# Designing a nanobody against a LuxR-type helix-turn-helix domain

How does a binder grip a surface that mixes greasy side chains with exposed backbone and charged groups? Hydrophobic patches need covering, yet any polar group buried along with them gives up its water and needs a new partner. That is the problem at this site on an HTH LuxR-type domain-containing protein from Bacteroidota.

The target sequence: MNREKDVVPSIMGIDTQDIKMIELIAEGRTYSEISEELKVKPSKVETLRKLLISKTRTRNTASLVSFAYRYGLLKV

The starting nanobody: EVQLVESGGGQVETGGSLRLSCQASGSISSFNGMAWFRQRPGKEREFVATIRIGDGLATYGSSVKGRFTISRDNAKSTVYLQMNSLKPEDTAVYYCYAFNSESHSWGQGTQVTVSS

The predicted pose of the binder on its target:
């Protein structure tokens, strides 16, 4: 593990819509279902997902969900 | 909206200990998580620790791991931060934060000053 301090994942700046989107992703909802629930265009769902990955400094959707559980963003 | 009130801040010598409390105006069981952040002089607010309300699993920032412990008491609607082996670098305003998919709340902060 040679590059461990490049990015520290953070929950700063994660709002309620972000948490709701991660919940829907973790439930396995399709982009169409997420679009309907969040009341956004389907094309915006992919944009929001990429922004979440960037905000949380995670690598992909799988690590985003793992991060969300670890940091308490999702209810257990 | 749930209100959060921090207490327990103050001045302490290097190597000392303090225990912060964050009391919520209502039940904390509806939150996904609660966390402590801090803002050091001239710096942006930074993550300190978080706790999953459902099972109490804690995650810490690297600068405080091993020295700070976050815990919760659901019956008292309170989250705690036990701070041991304090250093001058821990001087900051400490903020309590609570969140779920519907709402989030910040406390007003409590000052911690660690003197050398």
């Amino acid at each position: 593990m040679n590059r461990e301090k490049d990015v520290v994942p953070s929950i700063m700046g994660i709002d309620t819509q972000d948490i709701k989107m991660i919940e829907l992703i973790a439930e396995g909802r399709t982009y169409s279902e997420i679009s309907e629930e969040l009341k956004v265009k389907p094309s915006k769902v992919e944009t929001l997902r990429k922004l979440l990955i960037s905000k949380t400094r995670t690598r992909n959707t799988a690590s985003l969900v793992s991060f969300a559980y670890r940091y308490g963003l999702l209810k257990v | 909206e749930v209100q959060l009130v921090e207490s327990g801040g103050g001045q302490v010598e290097t190597g000392g200990s303090l225990r912060l409390s964050c009391q919520a105006s209502g039940s904390i069981s509806s939150f996904n998580g609660m966390a402590w952040f801090r803002q050091r002089p001239g710096k942006e607010r930074e993550f300190v620790a978080t706790i999953r309300i459902g099972d109490g699993l804690a995650t810490y920032g690297s600068s405080v791991k091993g020295r700070f412990t976050i815990s919760r008491d659901n019956a008292k609607s309170t989250v705690y931060l036990q701070m041991n082996s304090l250093k001058p670098e821990d001087t900051a305003v400490y903020y309590c934060y609570a969140f779920n998919s519907e709402s989030h709340s910040w406390g007003q902060g409590t000052q911690v000053t660690v003197s050398s």

Every structure and binding outcome here comes from computation, with no experimental measurement behind it. Residues are numbered sequentially along each chain, not by an antibody scheme.

The site joins two stretches of the target, one running from Ser10 to Glu23 and the other from Tyr69 to the terminal Val76. The nanobody meets them with all three CDR loops and part of its framework. Each candidate mutates the working design, the best nanobody so far, which at first is the starting sequence.

## 1. Thr50Arg

Thr50 in CDR2 lies against the target's Tyr71 and hydrogen-bonds to its backbone. What happens if a long, positively charged arginine takes its place?

Predicted affinity decreases sharply, and no reliable complex emerges. The space beside Tyr71 probably cannot hold so large a side chain. Thr50 stays.

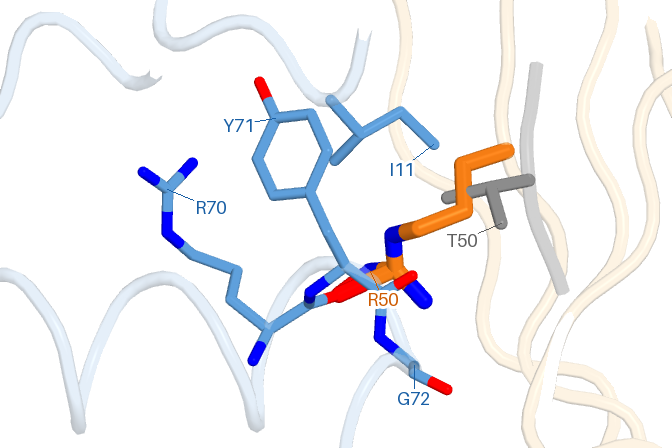
Thr50Arg near the target's Ile11, Arg70, Tyr71 and Gly72, with the old side chain gray, the new one orange and target residues blue. Dashes in these pictures mark polar contacts in a single prediction; the text counts only contacts that most of the models share.

## 2. Phe99Tyr

In CDR3, Phe99 nestles among the target's Ile11, Ile19, Gly72 and Leu73. How does this pocket respond to a hydroxyl on the ring?

The mutation is predicted to improve binding. Tyr99 keeps the same packing and adds a hydrogen bond to the backbone of the target's Tyr71, while the binder's Thr50 gives up its own. The likely explanation is that tyrosine serves that backbone better while still covering the hydrophobic surface. This candidate becomes the working design.

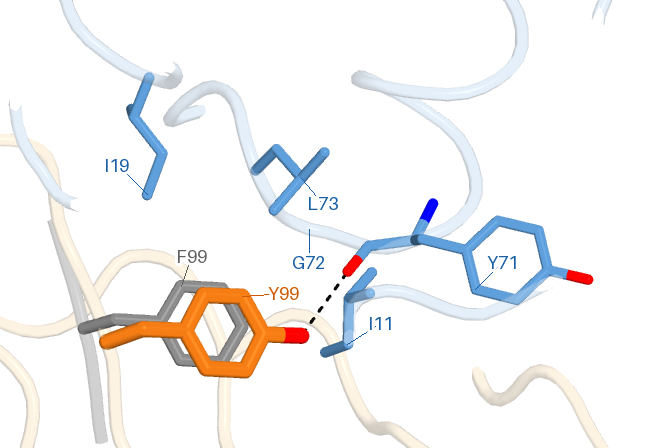
Phe99Tyr among the target's Ile11, Ile19, Tyr71, Gly72 and Leu73.

## 3. Ser29Glu/Ser103Arg

Ser29 in CDR1 hydrogen-bonds through its backbone to the target's Lys75, and Ser103 in CDR3 only grazes the target's Thr16. What comes of putting charges at both positions?

Computed binding goes up, and both mutations are carried forward. Glu29 retains the backbone bond and Arg103 still just brushes Thr16, so the contacts leave the gain unexplained. Longer-range electrostatics may contribute, but neither mutation can be credited separately.

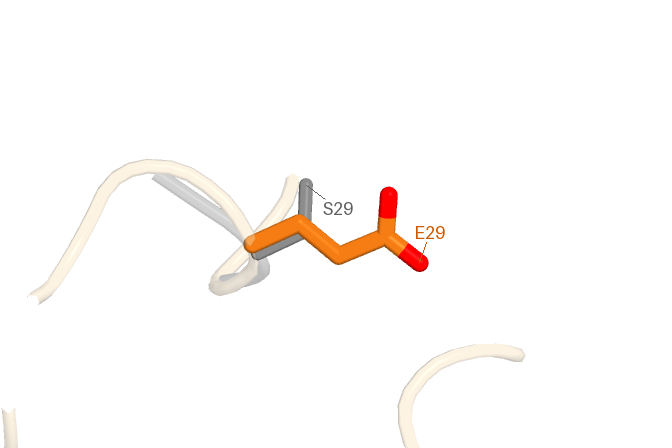
Ser29Glu, with no target residue close enough to be drawn.

## 4. Gly54Ile/Tyr99Thr

Gly54 in CDR2 skims the target's Val76, while Tyr99 packs against the target's Ile11, Gly72 and Leu73 and bonds to the Tyr71 backbone. Can side-chain bulk be added at the first position and removed at the second?

The pair is computed to be highly unfavorable, with no dependable binding pose. Threonine probably leaves the pocket underfilled, and isoleucine may strain a loop that had a flexible glycine. Either could be responsible, and neither is kept.

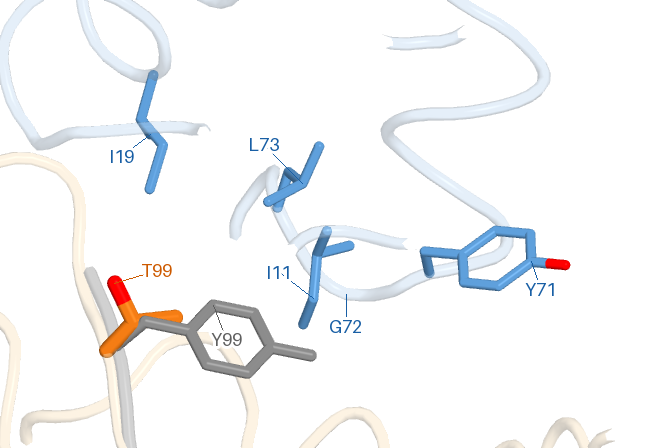
Tyr99Thr, overlaid on the working design's pose, with the target's Ile11, Ile19, Tyr71, Gly72 and Leu73.

## 5. Glu102Tyr

Glu102 in CDR3 makes only glancing contact with the target's Thr16. What does an aromatic ring do here?

It is expected to hurt binding. Tyr102 engages Thr16 no more closely than glutamate does, so the contacts offer no clear cause. Perhaps the charge matters, or the ring stays exposed to water. The working design keeps Glu102.

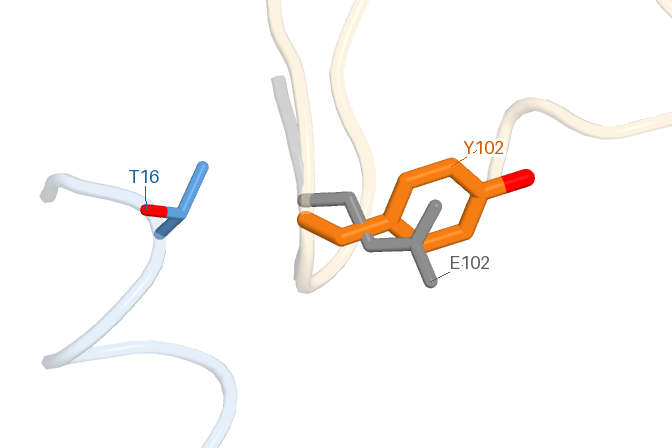
Glu102Tyr beside the target's Thr16.

## 6. Gly33Tyr

Gly33 in CDR1 forms a backbone-to-backbone hydrogen bond with the target's Gly72. How does tyrosine fare in its place?

Computed binding drops steeply, and the model finds no convincing arrangement of the two proteins. Two glycines let their chains approach very closely, and a large ring probably forces them apart. Gly33 remains.

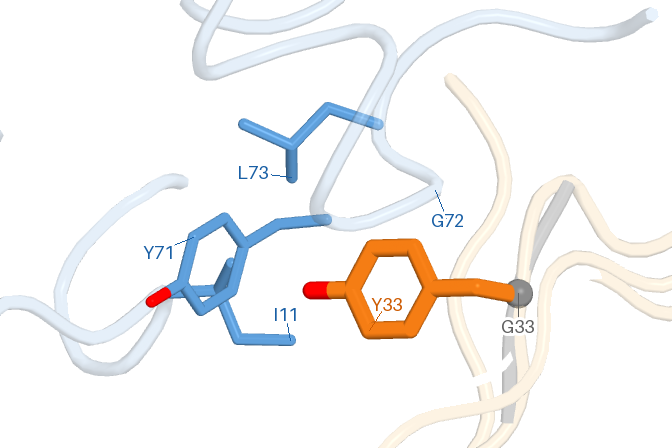
Gly33Tyr, overlaid on the working design's pose, near the target's Ile11, Tyr71, Gly72 and Leu73.

## 7. His104Gln

In the working design, His104 of CDR3 rests against the target's Asp15 and Thr16 and hydrogen-bonds to the backbone of its Ile14. What follows from exchanging the ring for a flexible amide?

Predicted affinity increases, and Gln104 joins the working design. It still contacts Asp15 and Thr16 but lacks the bond to Ile14, so the contacts alone do not account for the result. Glutamine may simply fit this polar edge more comfortably. A hydrogen bond in a model is not always worth preserving.

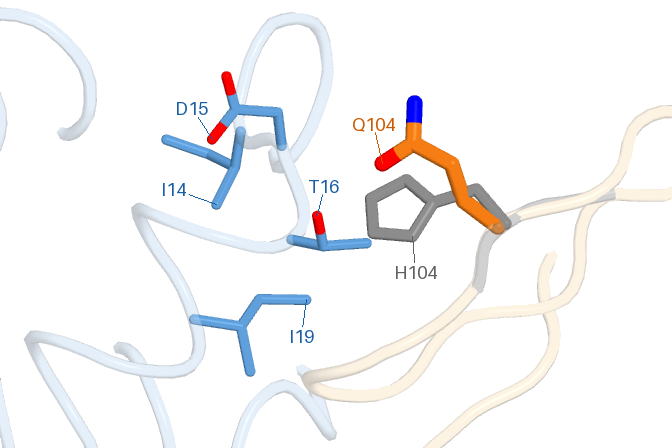
His104Gln beside the target's Ile14, Asp15, Thr16 and Ile19.

## 8. Asp55Phe

Asp55 in CDR2 leans on Val76, the target's last residue. How does hydrophobic phenylalanine compare as a neighbor for that valine?

The mutation is predicted to impair binding severely and is dropped. Phe55 still touches Val76, but the binder's Arg52 no longer does, and the backbone bond between the binder's Gly33 and the target's Gly72 disappears. The ring seems to disturb the fit well beyond its own position.

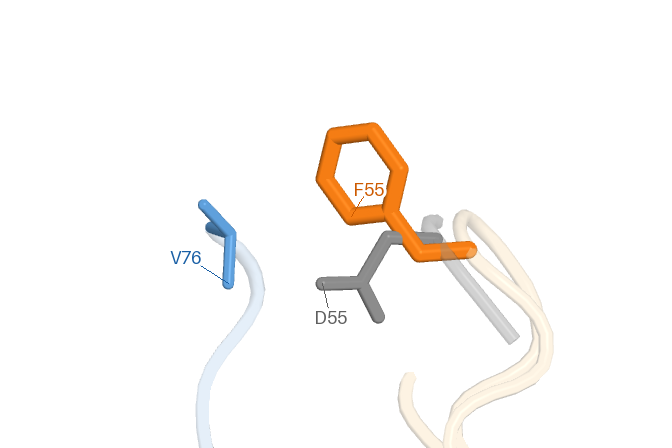
Asp55Phe next to the target's Val76.

## 9. Tyr99Leu

Tyr99 contacts the target's Ile11, Ile19, Gly72 and Leu73 and bonds to the Tyr71 backbone. What does the pocket make of leucine, which is hydrophobic but not aromatic?

Computed binding goes down, so Tyr99 stays. Leu99 reaches only Ile19 and Leu73, and the binder's Thr50 recovers its bond to Tyr71. The shorter side chain apparently fills just part of the pocket, and the restored bond does not make up the difference.

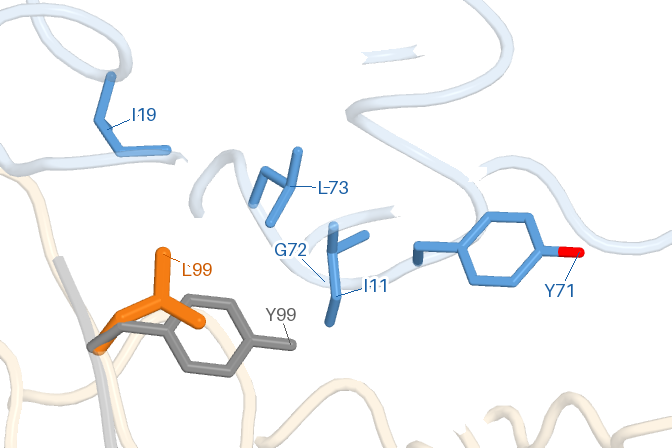
Tyr99Leu among the target's Ile11, Ile19, Tyr71, Gly72 and Leu73.

## 10. Arg52Val

Arg52 in CDR2 lies along the target's Gly72 and Val76 and hydrogen-bonds to the backbone of its Tyr69. What happens with a compact valine instead?

Predicted affinity falls a long way, and Arg52 is retained. Val52 touches only Gly72. Elsewhere, the binder's Asp55 loses the target's Val76, and its Trp106 loses the target's Met12. Arginine's reach and hydrogen-bonding tip probably help seat the whole nanobody.

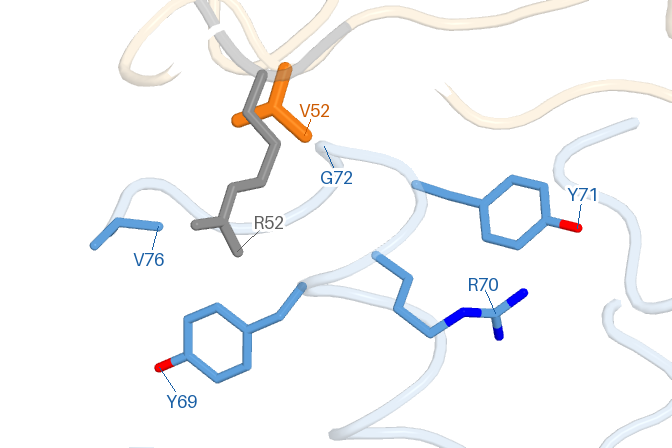
Arg52Val with the target's Tyr69, Arg70, Tyr71, Gly72 and Val76.

## 11. Thr50Trp

Thr50 now packs against the target's Tyr71 without a hydrogen bond. How does tryptophan behave next to that aromatic residue?

This change is computed to be strongly unfavorable, and no trustworthy pose results. Arginine and tryptophan differ in chemistry but share bulk, which points to a lack of room. The working design is unchanged.

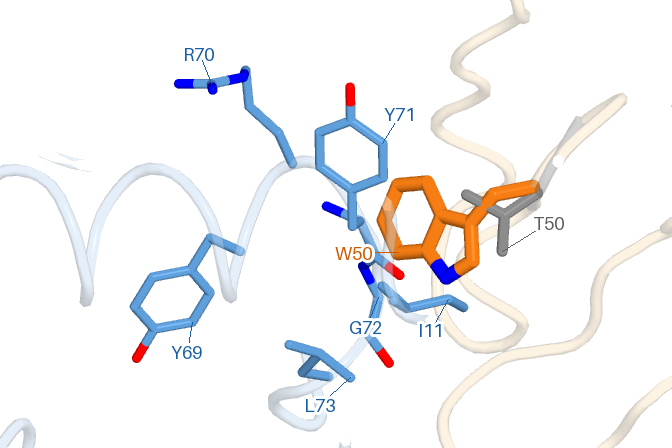
Thr50Trp, overlaid on the working design's pose, near the target's Ile11 and Tyr69 through Leu73.

## 12. Ser30Arg

Ser30 in CDR1 only brushes the target's Lys75. What is the effect of placing another positive charge near that lysine?

Predicted affinity stays about level. Arg30 makes the same marginal contact, and probably points its charge into solvent. With no clear gain, the working design keeps serine.

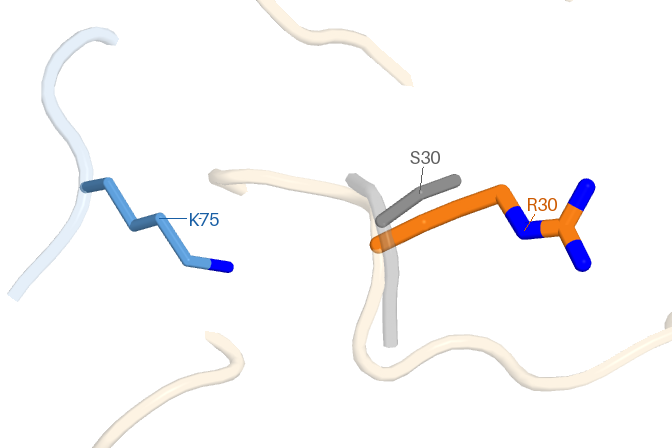
Ser30Arg near the target's Lys75.

## 13. Tyr99Asp

Tyr99 combines packing on the target's Ile11, Ile19, Gly72 and Leu73 with its bond to the Tyr71 backbone. Can a small, charged aspartate stand in?

Aspartate is expected to hurt binding badly, and the complex can no longer be modelled with confidence. It would leave much of the pocket empty and put a negative charge among hydrocarbon side chains, both plausible penalties. Tyrosine keeps its place.

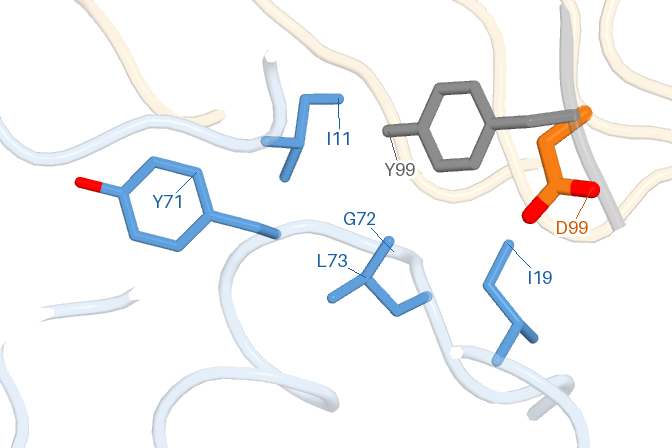
Tyr99Asp, overlaid on the working design's pose, with the target's Ile11, Ile19, Tyr71, Gly72 and Leu73.

## 14. Phe31Ile/Asp55Asn

Phe31 in CDR1 has only slight contact with the target's Lys75, and Asp55 rests on the target's Val76. What if the first loses its ring and the second its charge?

Computed binding plunges, leaving no credible pose, and both mutations are discarded. These modest contacts do not explain so large an effect. Phe31 might support its loop, or the charge on Asp55 might position the binder's Arg52, but this candidate cannot separate the two.

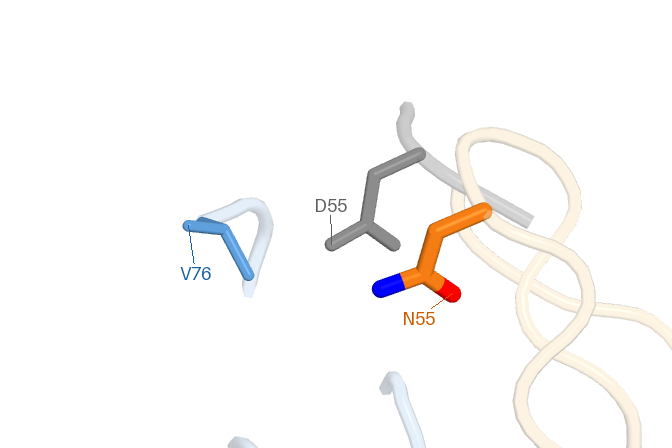
Asp55Asn beside the target's Val76.

## 15. Arg52Tyr

Arg52 spans the target's Gly72 and Val76 and bonds to the Tyr69 backbone. How does tyrosine, also large and able to donate a hydrogen bond, compare?

It is predicted to impair binding greatly, with no well-defined complex. Taken with the valine result, this suggests that size alone is insufficient and that arginine's flexibility or charge matters. Arg52 stays.

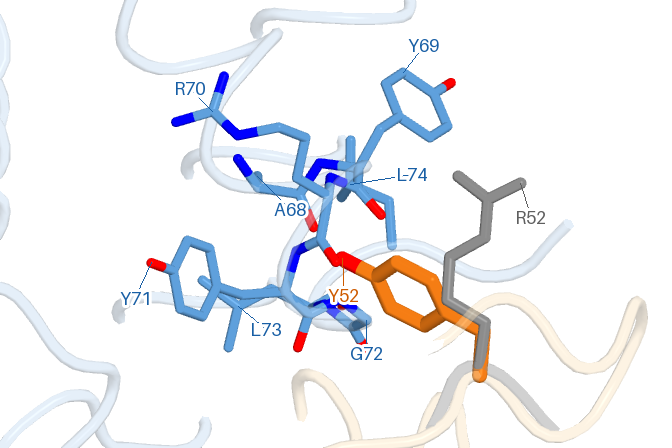
Arg52Tyr, overlaid on the working design's pose, alongside the target's Ala68 through Leu74.

## 16. Thr59Leu/Ser101Lys

Thr59 in CDR2 hydrogen-bonds to the backbone of the target's Arg70 and touches its Tyr71. Ser101 in CDR3 sits against the target's Ile19 and Lys20. What do longer side chains do at these positions?

Predicted affinity decreases drastically, and the placement of the nanobody becomes uncertain. Leucine has no hydroxyl to bond with, and lysine may crowd or repel the target's Lys20. Their separate effects are unknown, and neither is adopted.

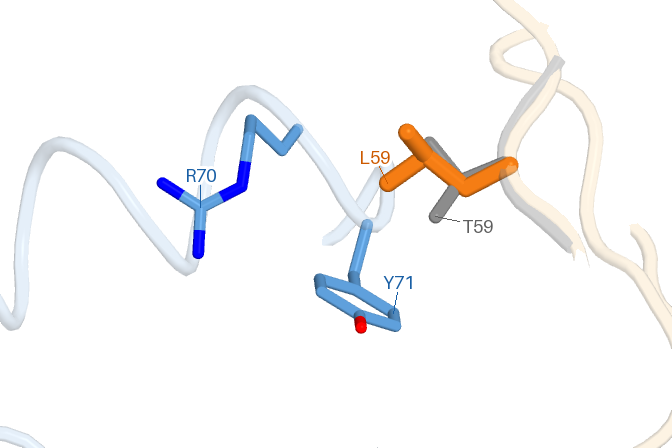
Thr59Leu, overlaid on the working design's pose, near the target's Arg70 and Tyr71.

## 17. Tyr97Phe

Tyr97 in CDR3 lightly touches the target's Ile11 and Ile14. What does removing its hydroxyl do?

Computed binding is essentially unchanged. Phe97 has no persistent contact with the target, which suggests that this hydroxyl contributes little. The working design keeps Tyr97.

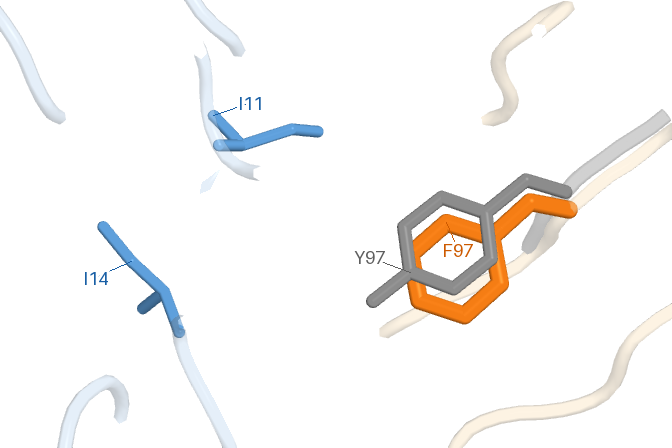
Tyr97Phe near the target's Ile11 and Ile14.

## What this target wants from a binder

The best design overall carries Ser29Glu/Phe99Tyr/Ser103Arg/His104Gln. It is predicted to bind far better than the starting nanobody, through a confidently modelled interface.

Its sequence: EVQLVESGGGQVETGGSLRLSCQASGSIESFNGMAWFRQRPGKEREFVATIRIGDGLATYGSSVKGRFTISRDNAKSTVYLQMNSLKPEDTAVYYCYAYNSERQSWGQGTQVTVSS

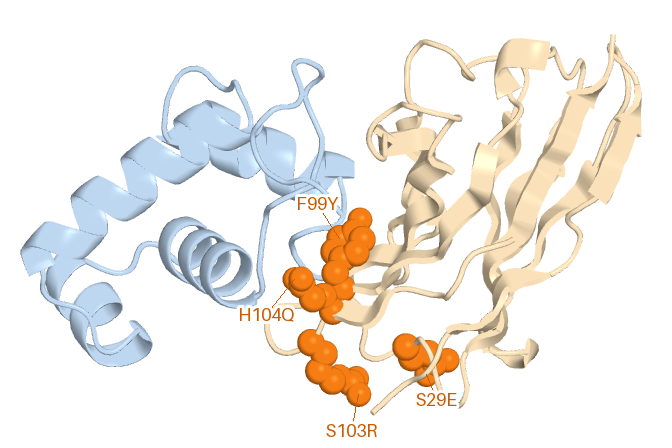
The final complex, with the target pale blue, the binder pale orange and the side chains that differ from the start as orange spheres.

The predictions favor a binder that reads the target's backbone from Tyr69 to Lys75. In the nanobody, Arg52 bonds to the target's Tyr69, Thr59 to Arg70, Tyr99 to Tyr71, Gly33 to Gly72, Asn32 to Leu73 and Glu29 to Lys75. Framework residues add hydrophobic cover, with Phe37, Arg45 and Trp106 on the target's Met12 and Phe47 on its Tyr71, although no candidate varies them.

Binder position 99 does best with an aromatic ring that fills the pocket and carries a hydroxyl. The models also prefer glycine at 33, compact threonine at 50, arginine at 52 and aspartate over phenylalanine at 55. Around the rim they favor polar residues: Glu102, Gln104, and Glu29 with Arg103 as a pair. Positions 30 and 97 appear tolerant of the substitutions tried.

They argue against adding bulk at 33, 50 or 55, replacing Arg52, or putting a short or charged side chain at 99. Phe31, Gly54, Thr59 and Ser101 also deserve caution, though each is changed only alongside another residue.